# Substitutions in a minibinder against ribosomal protein L29

The target is 50S ribosomal protein L29 from a Gallionellaceae bacterium.

Target sequence: MNIAEEIKTVTAEELSAAFVESRLKFTKGYGLLTALQKPVIRRALELHALSIRYRQRDQNGEPAPMKRAA

Starting binder sequence: MTREEIIEYLKKEAKKFFSKERVEEFEKALDYLEKKGSKMLEKAIEILGEAIGSKEDIEFVSIILINVVINAYKYYLKN

A model of the two together, with the target as the first chain:
């Protein structure tokens, strides 16, 4: 797994979805733009976005689900 | 902080901010990903270590990374 290279492919839409799923706005009143100004929080959100992409891979019929076919 | 201290911190933060069911899921995820040598878990630990200069940032980062760990676990269970 090449996480460093895959993080570079995270889209703005994926990053926004990761922010919403984190519930930072509802937990601490943080806005997306404020969160993205903090480098370490941005890196955490990028990793979260990638983890969401991985979680959804089988749901989209990608090659990975051959072990999970019912 | 050592790797072990970072992991214990994440466990404490999970109990602080998440439901009992989510905490249980997170702890199962940690155990599984450790055994598998998950690169996603190692990256999460690295990022949390970078937040150790700020009490506010480390708390936000912890909340995010607990979700990362659970997502990575769900991926491995399917594959």
């Amino acid at each position: 797994m090449n996480i460093a290279e895959e993080i570079k492919t995270v889209t703005a839409e994926e990053l926004s979805a990761a922010f919403v799923e984190s519930r930072l706005k509802f937990t601490k009143g943080y806005g997306l733009l404020t969160a993205l100004q903090k480098p370490v929080i941005r890196r955490a959100l990028e990793l979260h976005a990638l983890s969401i992409r991985y979680r959804q891979r089988d749901q989209n019929g990608e090659p990975a689900p051959m072990k999970r076919a019912a | 902080m050592t790797r072990e201290e970072i992991i214990e911190y994440l466990k404490k933060e999970a109990k602080k901010f998440f439901s009992k069911e989510r905490v249980e899921e997170f702890e199962k995820a940690l155990d599984y990903l450790e055994k598998k040598g998950s690169k996603m878990l190692e990256k999460a630990i690295e990022i949390l270590g970078e937040a150790i200069g700020s009490k506010e940032d480390i708390e936000f980062v912890s909340i995010i990374l607990i979700n990362v760990v659970i997502n990575a676990y769900k991926y491995y269970l399917k594959n």

All structures and outcomes here are computed predictions, with no experimental measurement behind them.

## Trial 1: A44G, E56I and L65I

Q: Would A44G, E56I and L65I leave the design binding any differently from the starting binder?

A: No, predicted binding is essentially the same. Binder I56 gives up the glutamate's hydrogen bond to target Y30 and salt bridge to target K38, so these links seem dispensable here. Binder I65 still rests against target A44, and binder position 44 only grazes target L47 either way. The starting design stays.

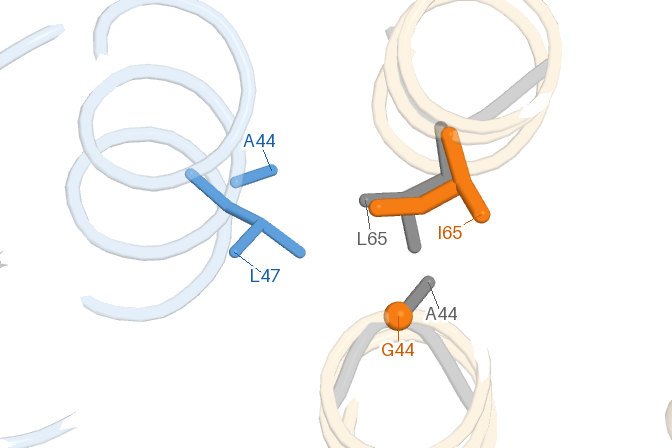
L65I and A44G beside target A44 and L47, with old side chains gray, new ones orange and target residues blue. Here and below, any dashes link polar atoms that lie close in one sampled model; the text follows the consensus of the predictions, so the two can differ.

## Trial 2: K43E and G49L

Q: Do K43E and G49L compromise recognition of the target?

A: No, predicted recognition is unaffected. Binder E43 keeps the lysine's contact with target L47, reaches target I3 and forms a salt bridge with target R43. Binder position 49 stays off the interface. The new charge pair brings no evident gain, perhaps because water competes for it. Neither substitution is kept.

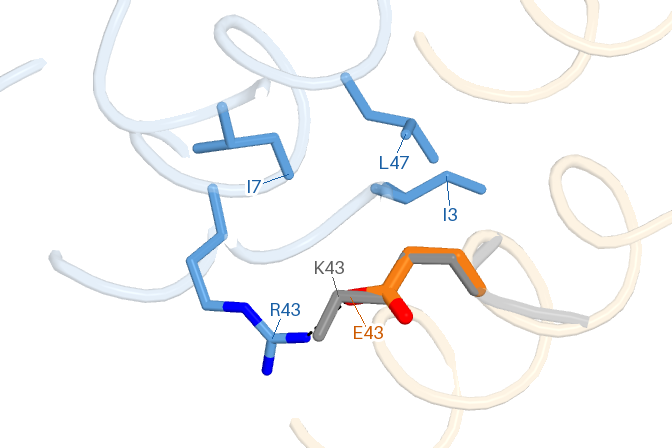
K43E with target I3, R43 and L47.

## Trial 3: E56A and L77I

Q: Do E56A and L77I leave binding intact?

A: Yes, modelled binding is essentially untouched. Binder A56 cannot make the glutamate's polar links to target Y30 and K38, and again their loss is tolerated. Binder position 77 has no lasting target contact before or after. The starting design stays.

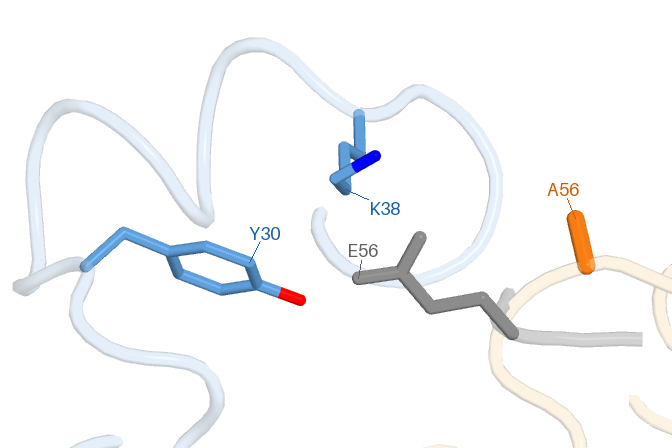
E56A with target Y30 and K38.

## Trial 4: M40E, F60I and K74E

Q: What happens to binding if we go with M40E, F60I and K74E?

A: Nothing really; predicted binding is roughly unchanged. Binder I60 covers target L24, Y30 and I41 as phenylalanine does, suggesting that this patch needs no aromatic partner. Binder E40 loses most of methionine's contact with target I3, L47, L50, S51 and Y54, and binder E74 only brushes target R55. The contacts do not explain why these losses are tolerated. None of the substitutions is kept.

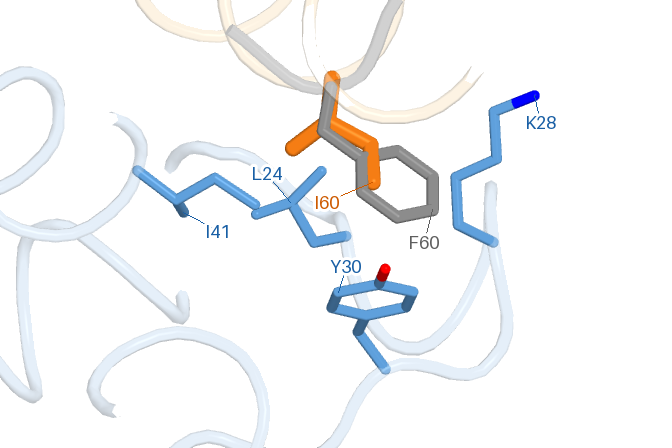
F60I with target L24, Y30 and I41.

## Trial 5: A44M and F60Y

Q: Tighter or looser binding after A44M and F60Y?

A: Looser, in the prediction. Binder Y60 still meets target L24 and I41 but trades target Y30 for K28, while binder M44, like alanine, only skims target L47. The added hydroxyl may suit a largely hydrophobic patch poorly, though A44M could also contribute. Both are dropped.

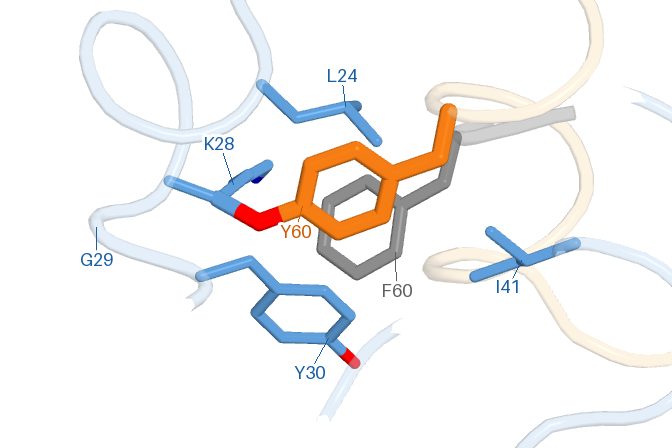
F60Y with target L24, K28, Y30 and I41.

## Trial 6: K39E and E59K

Q: Would K39E and E59K make the design bind any differently from the best design so far?

A: No, computed binding is about the same. Binder E39 turns a glancing contact with target I3 into a closer one, with a hydrogen bond to its backbone. Binder K59 loses a faint contact with target K28, as might be expected of like charges. The starting design stays.

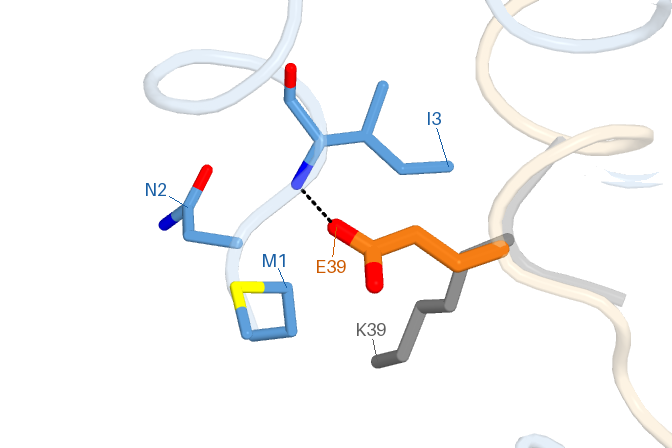
K39E with target M1, N2 and I3.

## Trial 7: E13Q, A72D and Y75S

Q: Do E13Q, A72D and Y75S compromise recognition of the target?

A: No, predicted recognition improves. Binder S75 retains contact with target Y54 despite losing the ring, binder D72 newly brushes the same tyrosine, and binder position 13 stays off the interface. Nearby, binder N71 gains a hydrogen bond to target H48. Less bulk at position 75 may let the binder's fourth helix settle better, but no substitution is isolated. All three are carried forward.

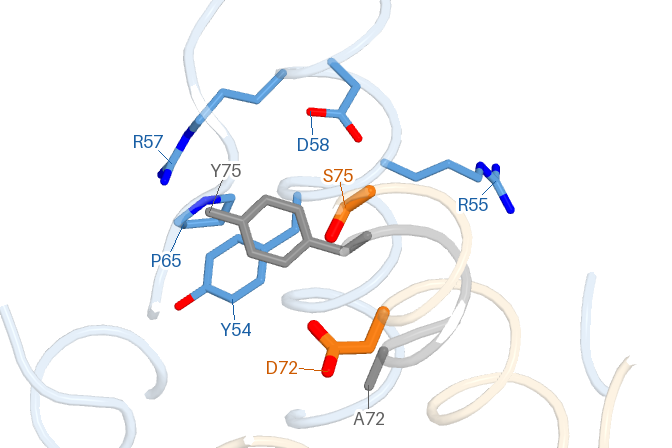
Y75S and A72D with target Y54, R55 and D58.

## Trial 8: M40D and E50Q

Q: Do M40D and E50Q leave binding intact?

A: No, they impair predicted binding. Binder D40 exchanges methionine's contacts with target L47, L50, S51 and Y54 for a salt bridge to target R68. Binder Q50 leaves the edge of target R43 for target V40. Lost hydrophobic contact could matter, but M40E is tolerated in trial 4, so the missing charge at position 50 is also suspect. Neither is kept.

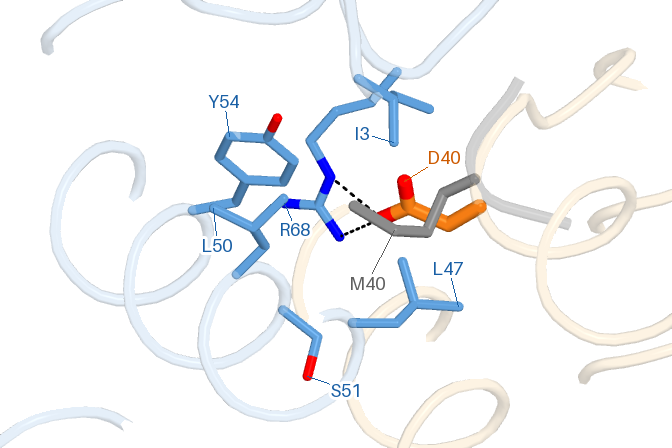
M40D with target L47, L50, S51, Y54 and R68.

## Trial 9: I52F and V61Y

Q: What happens to binding with I52F and V61Y?

A: It is predicted to weaken. Binder V61 nestles against target V40, I41 and A44, whereas tyrosine no longer reaches the alanine. Binder F52 loses isoleucine's light contact with target V40. Aromatic rings may be too bulky to seat well here, though either could be responsible. Both are dropped.

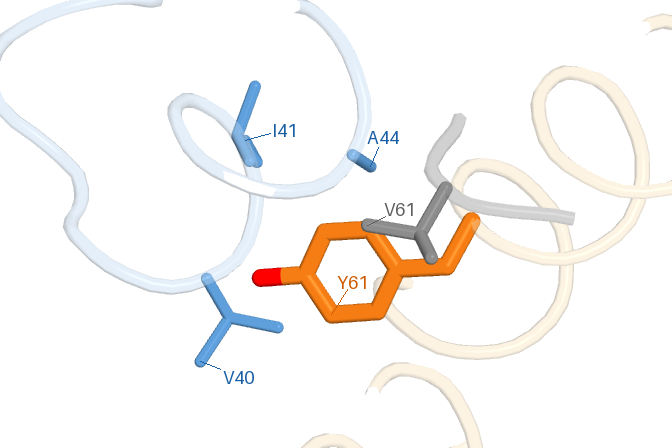
V61Y with target V40, I41 and A44.

## Trial 10: K39L, A51I and D57A

Q: Tighter or looser binding after K39L, A51I and D57A?

A: Far looser, as modelled. The variant cannot be placed reliably on the target, so its contacts are unknown. Beforehand, binder D57 hydrogen-bonds to target Y30, forms a salt bridge with target K38 and touches target I41, while binder K39 and A51 only graze the target. Losing the aspartate may release an anchor for the binder's loop, or the larger I51 may crowd target V40. None is kept.

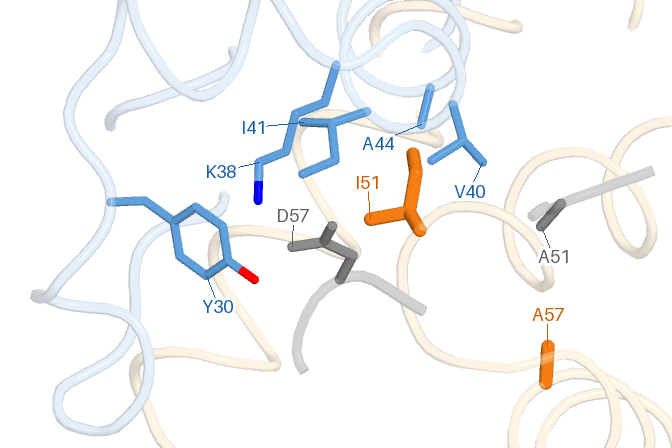
D57A and A51I, with the variant laid onto the earlier design's pose, beside target Y30, K38, V40 and I41.

## Trial 11: F60V and S75T

Q: Would F60V and S75T leave the design binding any differently from the best design so far?

A: Yes, it is predicted to bind more strongly. In the best design so far, binder F60 lies against target F19, S22, T27, Y30 and I41; valine instead meets target L24, K28, Y30 and I41. Binder T75 keeps contact with target Y54 and adds a hydrogen bond to the backbone of target R55. A more compact hydrophobic fit, the new bond or both may account for the gain. Both substitutions are carried forward.

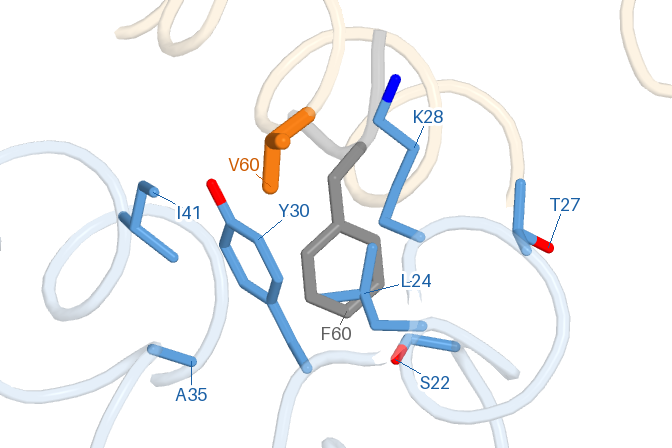
F60V with target L24, K28, Y30 and I41.

## Trial 12: V23T, L48Q and G53S

Q: Do V23T, L48Q and G53S compromise recognition of the target?

A: No, modelled recognition is unaffected. None of these binder positions holds a lasting contact with the target, before or after, which may be why more polar side chains make little difference. They are not kept.

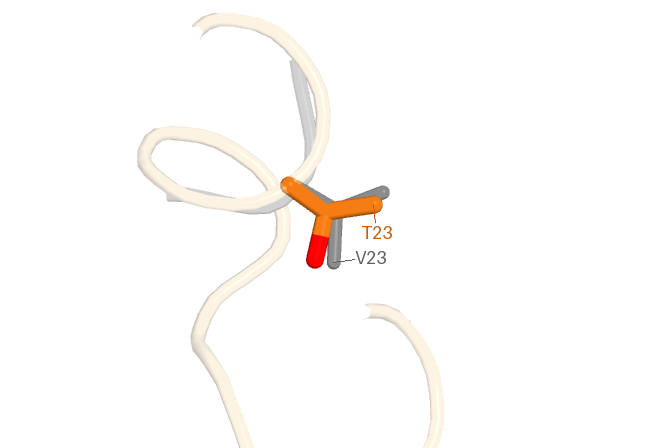
V23T, with no target residue near enough to be drawn.

## Trial 13: E50H, I64T and N67A

Q: Do E50H, I64T and N67A leave binding intact?

A: No, computed binding is impaired. Binder H50 loses the glutamate's salt bridge to target R43. Binder T64, smaller and more polar than isoleucine, keeps target A44, L45 and H48 but lets go of target L24. Binder A67 still meets target H48. Lost charge pairing and thinner hydrophobic cover are both plausible causes. All three are dropped.

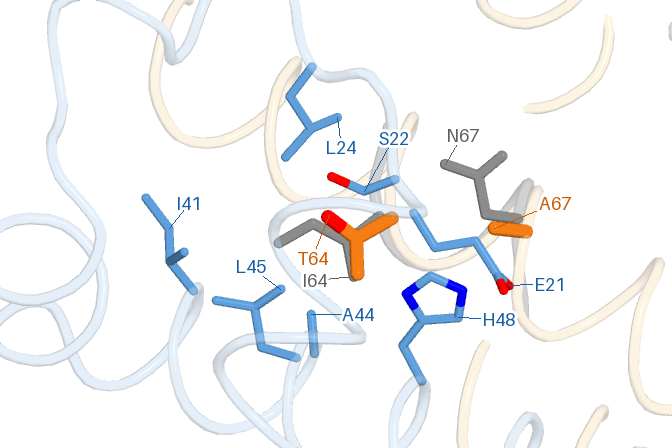
I64T and N67A with target L24, A44, L45 and H48.

## Trial 14: E50Q and N67T

Q: What happens to binding if we go with E50Q and N67T?

A: Predicted binding gets weaker. Binder Q50 resembles glutamate in shape but is neutral, and the salt bridge to target R43 disappears. Binder T67 has only a slight hold on target H48, where asparagine sits snugly. Every variant lacking binder E50 has fared worse, which suggests that its charge helps, although it never changes alone. Neither is kept.

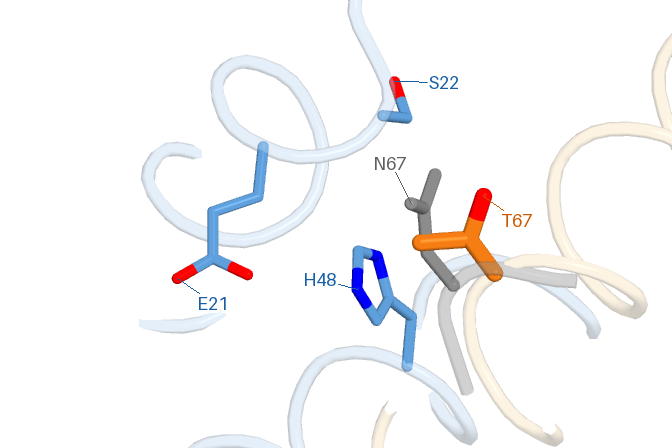
N67T with target E21, S22 and H48.

## Trial 15: V61L and N71D

Q: Tighter or looser binding after V61L and N71D?

A: Much looser, according to the prediction. Binder N71 hydrogen-bonds to target H48, S51 and R55. Aspartate keeps the bonds to the histidine and serine and forms a salt bridge with the arginine, but it also puts a negative charge near target E21. That repulsion may outweigh the new attraction. Binder L61 loses valine's contact with target I41, so poorer fit could contribute too. Both are dropped.

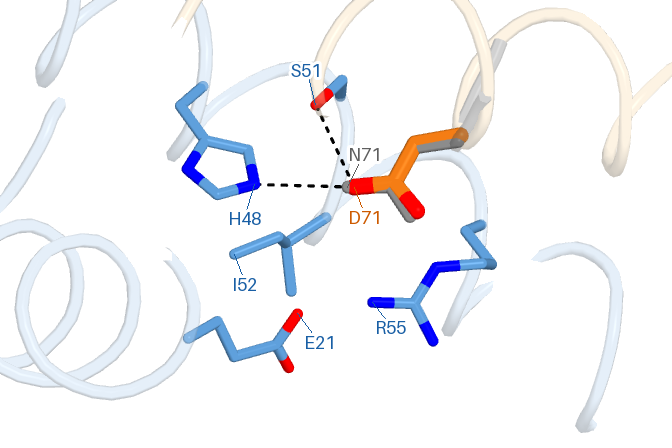
N71D with target E21, H48, S51 and R55.

## Trial 16: E59L, Y76R and N79G

Q: Would E59L, Y76R and N79G make the design bind any differently from the best design so far?

A: Yes, it is expected to bind more weakly. Binder E59 now has a salt bridge to target K28, which leucine cannot form, and the variant's V60 also loses touch with that lysine. Binder positions 76 and 79 stay off the interface. E59K is tolerated in trial 6, where the contact is only faint, so the glutamate may matter once the bridge exists. Indirect effects of the other substitutions remain possible. None is kept.

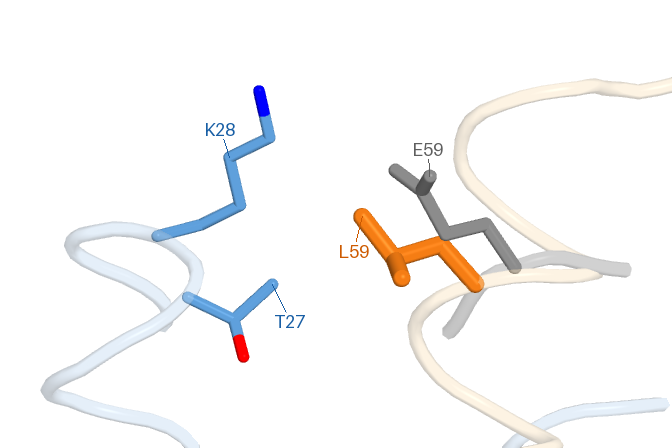
E59L with target T27 and K28.

## Trial 17: K39E and I64L

Q: Do K39E and I64L compromise recognition of the target?

A: No, recognition is predicted to improve. Binder L64 meets target L24, A44, L45 and H48 just as isoleucine does, and binder position 39 only skims target I3 either way. Elsewhere, binder E56 settles against target K38 and P39. K39E brings no evident gain in trial 6, hinting that leucine's shape fits better, but that trial has a different background and the contacts do not settle the matter. Both are carried forward.

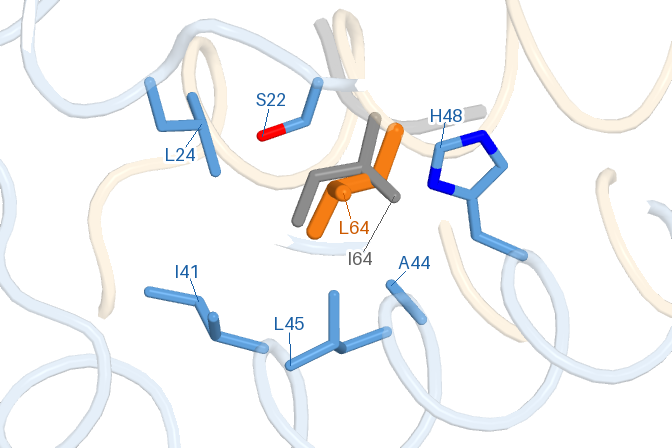
I64L with target L24, A44, L45 and H48.

## Trial 18: A51I, L65I and V68A

Q: Do A51I, L65I and V68A leave binding intact?

A: No, they impair modelled binding. The shortened binder A68 keeps target L47 but loses target H48, and binder I65 withdraws from target A44. Binder I51 presses more fully against target V40. Thinner hydrophobic contact along the binder's fourth helix is a plausible cause, although L65I is tolerated in trial 1 and A51I also features in the loss in trial 10. None is kept.

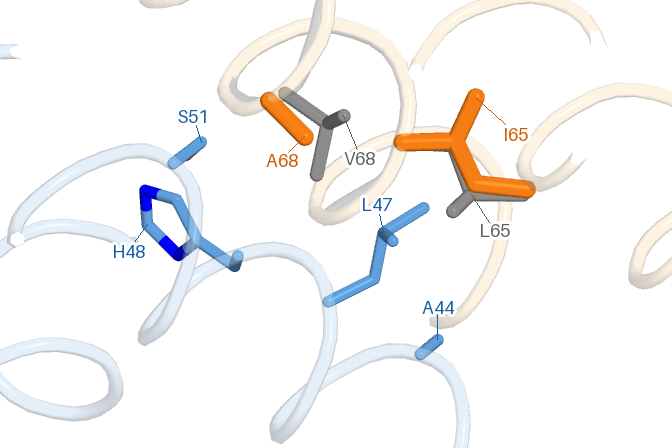
V68A and L65I with target A44, L47 and H48.

## The final design: E13Q, K39E, F60V, I64L, A72D and Y75T

The best design overall comes from trial 17 and is predicted to bind far better than the starting binder.

Final sequence: MTREEIIEYLKKQAKKFFSKERVEEFEKALDYLEKKGSEMLEKAIEILGEAIGSKEDIEVVSILLINVVINDYKTYLKN

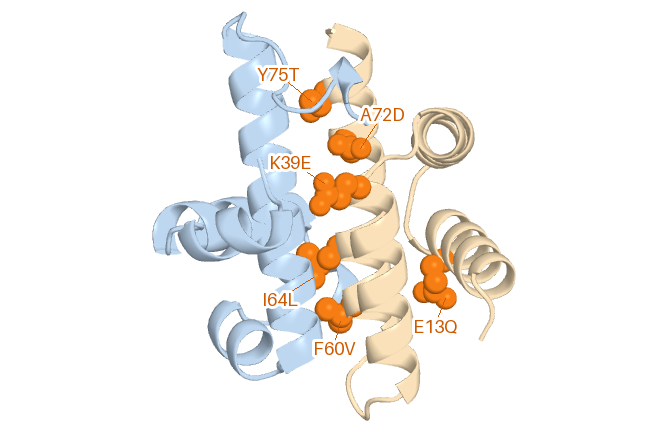
The whole final complex, with the target pale blue, the binder pale orange and side chains that differ from the start as orange spheres.

The predictions favor aliphatic side chains along the binder's fourth helix. Binder V60, V61, L64, L65 and V68 cover target L24, Y30, I41, A44, L45, L47 and H48, supported by binder M40 and I47 from the third helix.

Around this core, they favor acidic residues facing the target's basic ones: binder E50 with target R43, and binder D57 and E59 with target K28 in the final complex. Near the end of the fourth helix they favor neutral polar side chains, with binder N67 against target H48, binder N71 hydrogen-bonded to target S51 and R55, and binder T75 bonded to that arginine's backbone.

Because substitutions come in groups, the things to avoid are inferences. In the binder, the predictions disfavor tyrosine at 60, larger side chains at 51 and 61, smaller ones at 64 and 68, and removal of the acids at 50 and 57, or at 59 once it is paired. They also caution against aspartate at 71, where a salt bridge comes with a like charge nearby.